Researcher: The target is a PH domain-containing protein from Nonomuraea: MSLVLNPVWWDQGRPGPVAMGALIATDRLLSYVTNEETVFTLARADIRASWRPLRVDLTGAGRRFRLRFLPPGALMRPTGVLQARRKSRALRSWLAATGERPAA

The starting nanobody, numbered sequentially along its chain, is: QLQLVESGGGLVQAGGSLRLSCTASGSTNLMGWFRQGPGKEREFVASISTSSGQTYYADSVKGRFTISRDNAKNTLYLQMNSLKSEDTAVYYCAAIPSPTGYYGELHWGKGTRVTVSS

In silico complex, binder last:
């Protein structure tokens, strides 16, 4: 299964603008790309996710990435919340897919 | 069902250029290029939003490859310059159909092979 989530915001945990980019999930890899760089590419098997409302913390390759599914500073409008929840659910389903992982 | 047809692959010497094309049979919200090299996972190359024109590039191709789209022809392009042997791969066109909006499962073309010789 493959999918794209766009846009997704990356909270770097520092003052300044929150980065905007796309999450791109292919067969076994997840990448996050912005207009400036490929921020990460992680194997699905190596990703750990900590889910929060409309956000997720991904850990892999010794790094942590805080991602948001709502625009920073946006008002909590119902249509924006529904879209963010759909993005979160889609990523969760991709991370949970067992057909593309070796059997344990 | 959305159909994506790639063309333009072939054999090219290192340092050369090649232009890939992909024609979509229907409306798309996002189109992109991916590639799979020998013994590697399929990886992202570049994408373009149909509505905004926003582009993204993998670091490995930034500055050398340019993605563009002709909306009237419903055709996606990838201009590949300064080609290196590590660019050898099957290149796949991918897209999200328009009704899906801002996220969705990618639809794939069959791919076009690019071989960069030394």
């Amino acid at each position: 299964m493959s999918l794209v989530l766009n846009p997704v915001w990356w909270d770097q945990g520092r003052p300044g603008p929150v980065a905007m980019g796309a999450l791109i999930a292919t067969d076994r890899l997840l990448s996050y790309v912005t207009n400036e760089e490929t921020v990460f590419t992680l194997a699905r098997a190596d990703i750990r996710a900590s889910w929060r409302p409309l956000r997720v913390d991904l850990t892999g390759a010794g790094r942590r990435f805080r991602l948001r599914f709502l625009p920073p500073g946006a008002l909590m409008r119902p249509t924006g919340v529904l879209q963010a929840r759909r993005k979160s659910r889609a990523l969760r389903s991709w991370l949970a897919a067992t057909g593309e992982r070796p059997a344990a | 069902q959305l159909q994506l047809v790639e063309s333009g692959g072939g054999l090219v010497q290192a340092g050369g250029s090649l232009r890939l094309s992909c024609t979509a049979s229907g409306s798309t919200n996002l189109m992109g290029w991916f590639r799979q090299g020998p013994g590697k996972e399929r990886e992202f190359v570049a994408s373009i939003s149909t509505s905004s024109g926003q582009t993204y590039y993998a670091d490995s191709v930034k500055g050398r490859f340019t993605i563009s789209r002709d909306n009237a022809k419903n055709t996606l392009y990838l201009q590949m310059n300064s080609l290196k042997s590590e660019d050898t791969a099957v290149y796949y066109c991918a897209a999200i159909p328009s009704p899906t909006g801002y996220y969705g499962e990618l639809h794939w073309g069959k791919g076009t092979r690019v071989t960069v010789s030394s």

Modeller: All the structures and binding effects here, however plausible, are computed rather than measured.

Researcher: What does G104T do to the nanobody?

Modeller: It is predicted to be harmful. Binder G104 makes a backbone-to-backbone hydrogen bond with target V4, while the threonine mutant cannot be placed reliably. Such close backbones may leave little room for a side chain.

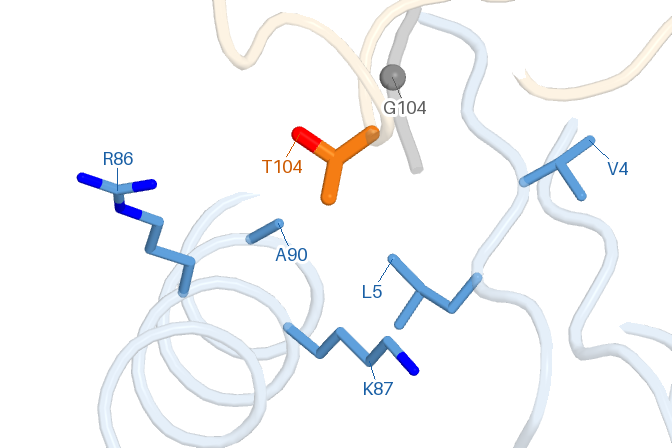
G104T is shown with the old residue gray, the new one orange, and target V4, L5, R86 and K87 blue. Only one of the repeated predictions is pictured each time, with dashes for its possible hydrogen bonds; the text goes by what most predictions agree on, which may be fewer bonds.

Researcher: And Y102N?

Modeller: This mutant is a better predicted binder and becomes the template for further changes. The tyrosine bonds to the backbone of target N6 and rests against Q83 and K87, whereas asparagine only grazes V4 and N6. Binder I96 also loses target V4, so the contacts do not explain the gain.

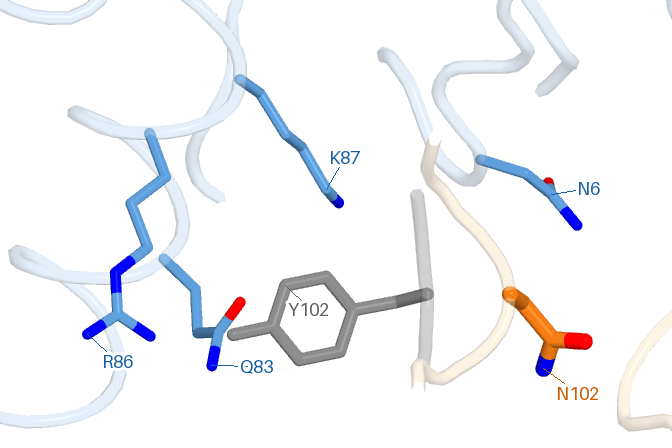
Y102N is shown with target N6, Q83, R86 and K87.

Researcher: What happens with Y56N?

Modeller: It is predicted to destabilize the complex greatly. Binder Y56 lies across target G21, A22, V33, T34 and N35, and with asparagine no dependable arrangement emerges. A short polar group probably covers this partly nonpolar patch poorly.

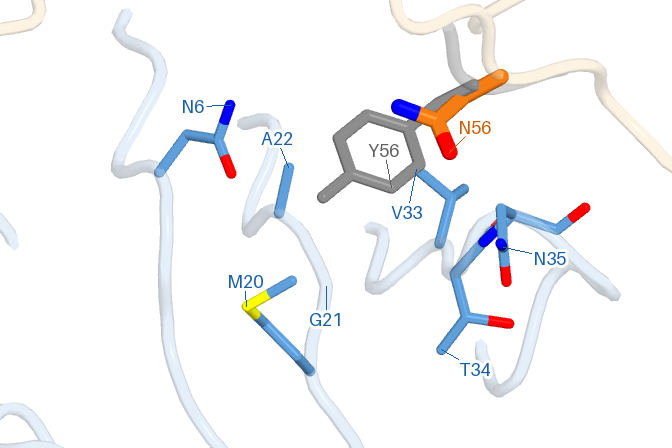
Y56N appears beside target G21, A22 and V33 to N35.

Researcher: How does N102H fare?

Modeller: The modelled interaction gets weaker, so N102 stays. Histidine regains the backbone hydrogen bond with target N6, which asparagine merely brushes. That bond alone evidently does not decide the ranking.

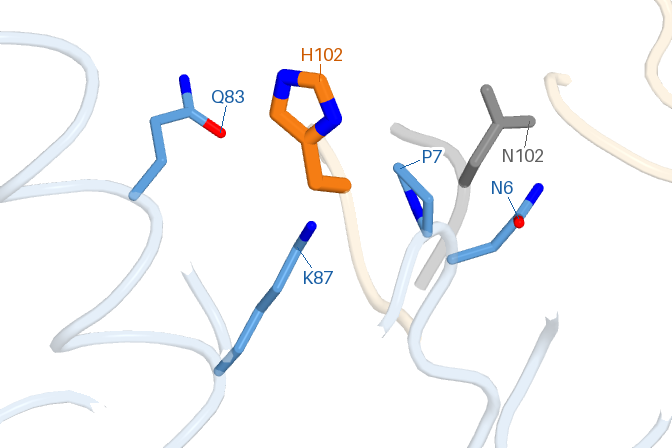
N102H is shown near target N6, P7, Q83 and K87, with the old binder laid onto the new pose.

Researcher: What about Y56V?

Modeller: It is predicted to be strongly deleterious. Tyrosine's broad contact around target A22 and V33 gives way to an uncertain placement. Valine is hydrophobic, but perhaps too short to reach the patch.

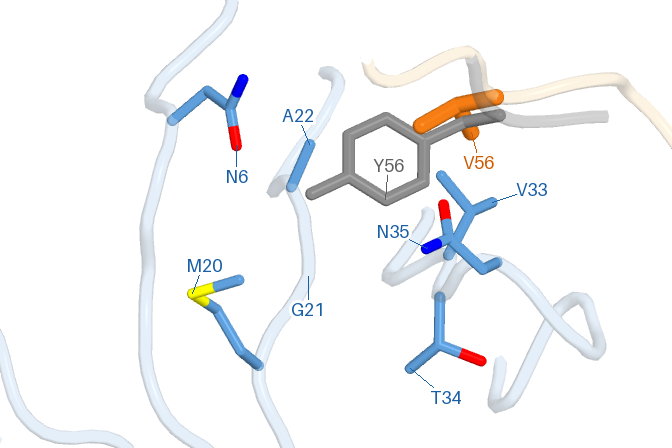
Y56V is drawn with target G21, A22 and V33 to N35.

Researcher: And G104E?

Modeller: This is a far poorer predicted binder. Glycine pairs with the backbone of target V4, but glutamate, like threonine, yields no trustworthy complex. Crowding could explain both, with charge possibly adding to the cost here.

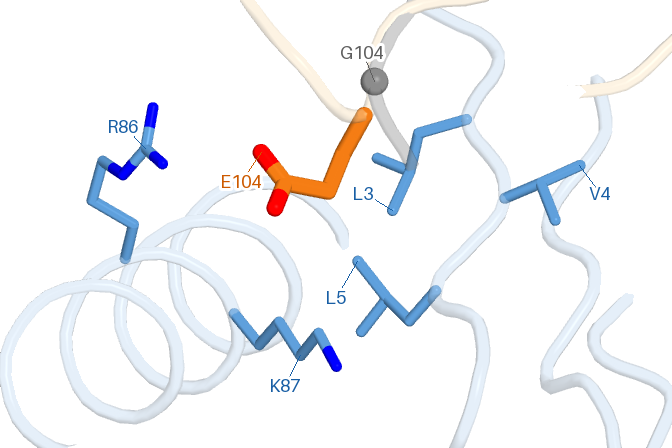
G104E appears with target L3 to L5, R86 and K87.

Researcher: What does Y103S do?

Modeller: It is predicted to be neutral, and the template keeps Y103. The tyrosine touches target L5 and the helix residues Q83 and K87. Serine retains L5 and K87 and adds a hydrogen bond to the N6 backbone, which may offset losing the ring.

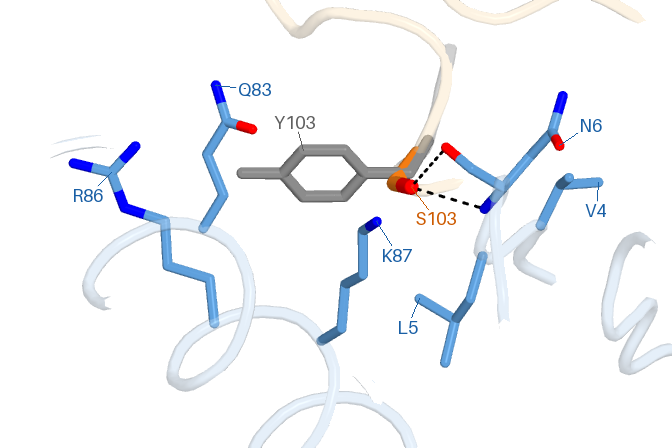
Y103S is shown among target L5, N6, Q83 and K87.

Researcher: How about G101N?

Modeller: It is predicted to be helpful and joins the template. Neither residue contacts the target consistently, but binder L30 now meets target V4, and binder N102 settles against target N6. Replacing a flexible glycine may help indirectly by shaping the loop.

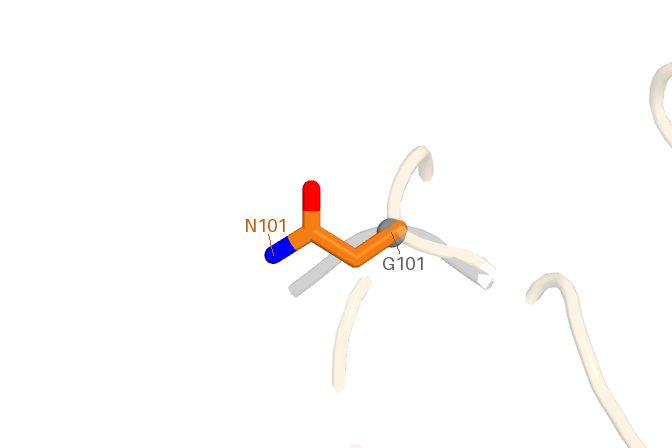
G101N is shown with no target residue near enough to draw.

Researcher: What does Y56V do on this template?

Modeller: The modelled interaction again gets much weaker. Binder Y56 now hydrogen-bonds to target N6 besides covering its usual patch, while the valine mutant has no reliable binding position. The altered loop does not rescue it.

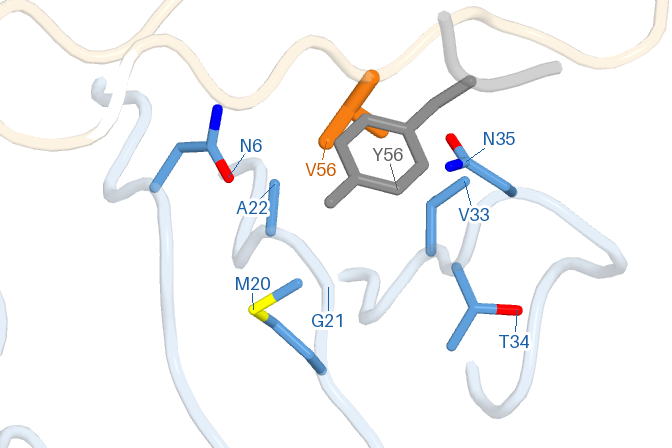
Y56V appears with target N6, G21, A22 and V33 to N35.

Researcher: And L30V?

Modeller: It is probably a poorer predicted binder, so L30 stays. Leucine reaches target V4, while valine makes no lasting contact, plausibly because it is one carbon shorter.

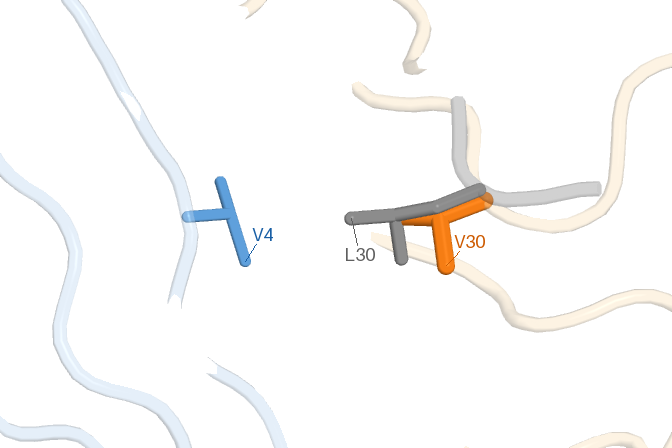
L30V is drawn beside target V4.

Researcher: What comes of N102D?

Modeller: It is predicted to stabilize the complex and is carried forward. Aspartate keeps asparagine's contact with target N6 and adds a backbone-to-backbone hydrogen bond there. A compact side chain may allow that pairing without a ring to accommodate. No salt bridge appears, so the role of the charge is unclear.

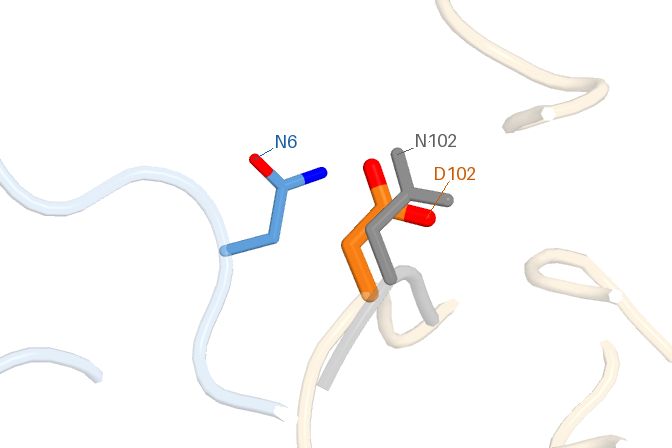
N102D is drawn beside target N6.

Researcher: How does Y103L fare?

Modeller: It is predicted to be very harmful. Binder Y103 spans target L5, Q83, R86 and K87, and the leucine mutant cannot be positioned with confidence. Hydrophobicity alone seems insufficient here, and since serine is tolerated, leucine's branched shape may be the problem.

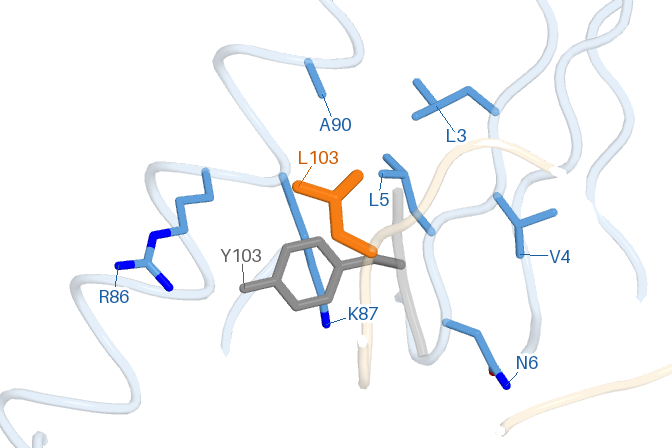
Y103L is shown with target L3 to N6, R86, K87 and A90.

Researcher: And D102Y, which restores the starting residue?

Modeller: The mutant is a much poorer predicted binder. Tyrosine keeps the backbone bond with target N6 but leans against Q83 instead of N6. Meanwhile binder Y103 loses target Q83, and binder L106 loses target L3, suggesting that the ring displaces its neighbours.

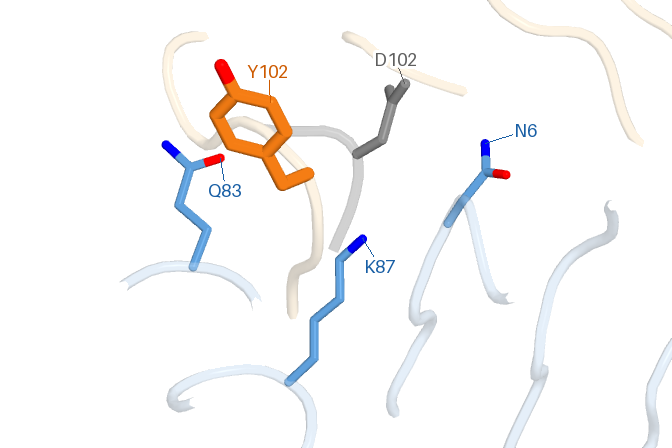
D102Y appears with target N6, Q83 and K87.

Researcher: What about Y103N?

Modeller: It is predicted to be deleterious. Asparagine trades tyrosine's contacts with target L5 and the helix for a hydrogen bond to the N6 backbone, and binder D102 loses its own backbone bond there. Serine bonds to N6 too but keeps L5 and K87, which may explain the difference.

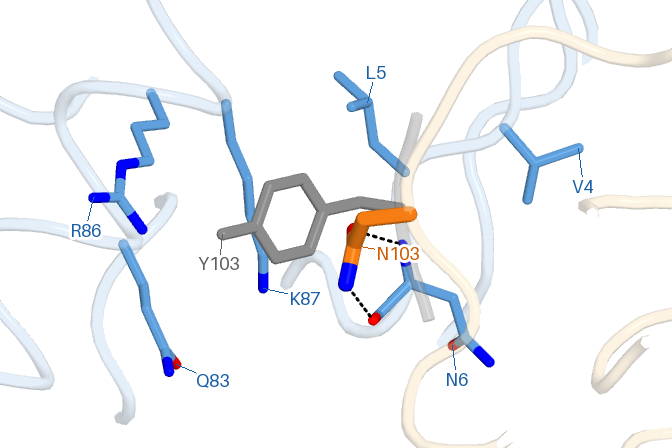
Y103N is shown among target L5, N6, Q83, R86 and K87.

Researcher: What does E105G do?

Modeller: It is predicted to destabilize the complex severely. Binder E105 rests against target M1, and glycine leaves no convincing bound structure. The lost contact or extra loop flexibility could be responsible.

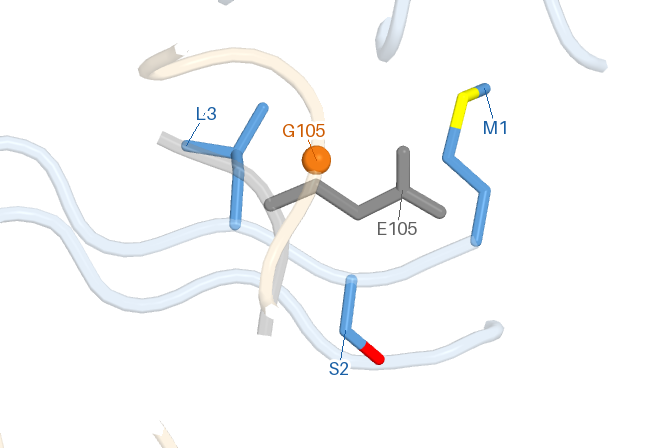
E105G is drawn with target M1, S2 and L3.

Researcher: And Y56L?

Modeller: It is predicted to be harmless but no improvement, so Y56 remains. Leucine keeps only target T34 and N35 from tyrosine's contacts, while binder Q54 takes over hydrogen bonding to target N6. That compensation, with more reach than valine and less polarity than asparagine, may be enough.

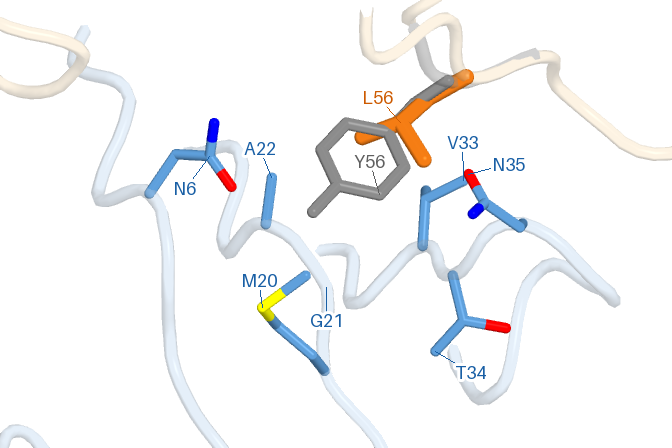
Y56L appears beside target N6, G21, A22 and V33 to N35.

Researcher: Which design ranks best overall?

Modeller: The one carrying G101N and Y102D relative to the start. It is a far better predicted binder, with a confidently modelled interface: QLQLVESGGGLVQAGGSLRLSCTASGSTNLMGWFRQGPGKEREFVASISTSSGQTYYADSVKGRFTISRDNAKNTLYLQMNSLKSEDTAVYYCAAIPSPTNDYGELHWGKGTRVTVSS

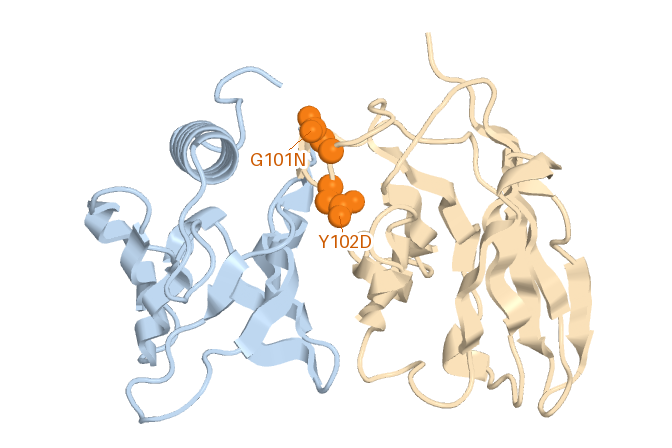
The whole final complex shows the target in pale blue, the binder in pale orange and the side chains changed by G101N and Y102D as orange spheres.

Researcher: What does this target want from a binder?

Modeller: The predictions favor a loop running along the target's N-terminal segment, with binder positions 102, 104 and 106 pairing backbones with target N6, V4 and S2. They prefer asparagine over glycine at 101, a compact polar residue at 102, especially aspartate, glycine at 104 and glutamate over glycine at 105. Tyrosine at 103 spans target L5 and the helix, though serine does about as well on an earlier template.

Outside the loop, they favor tyrosine or leucine at binder position 56 and probably leucine at 30. Binder F34 and F44 cover target I24, while binder D59 and K62 hydrogen-bond to the target backbone, though no mutant tests these four.

The predictions argue against rings at binder position 102, leucine or asparagine at 103, threonine or glutamate at 104, glycine at 105, and valine or asparagine at 56.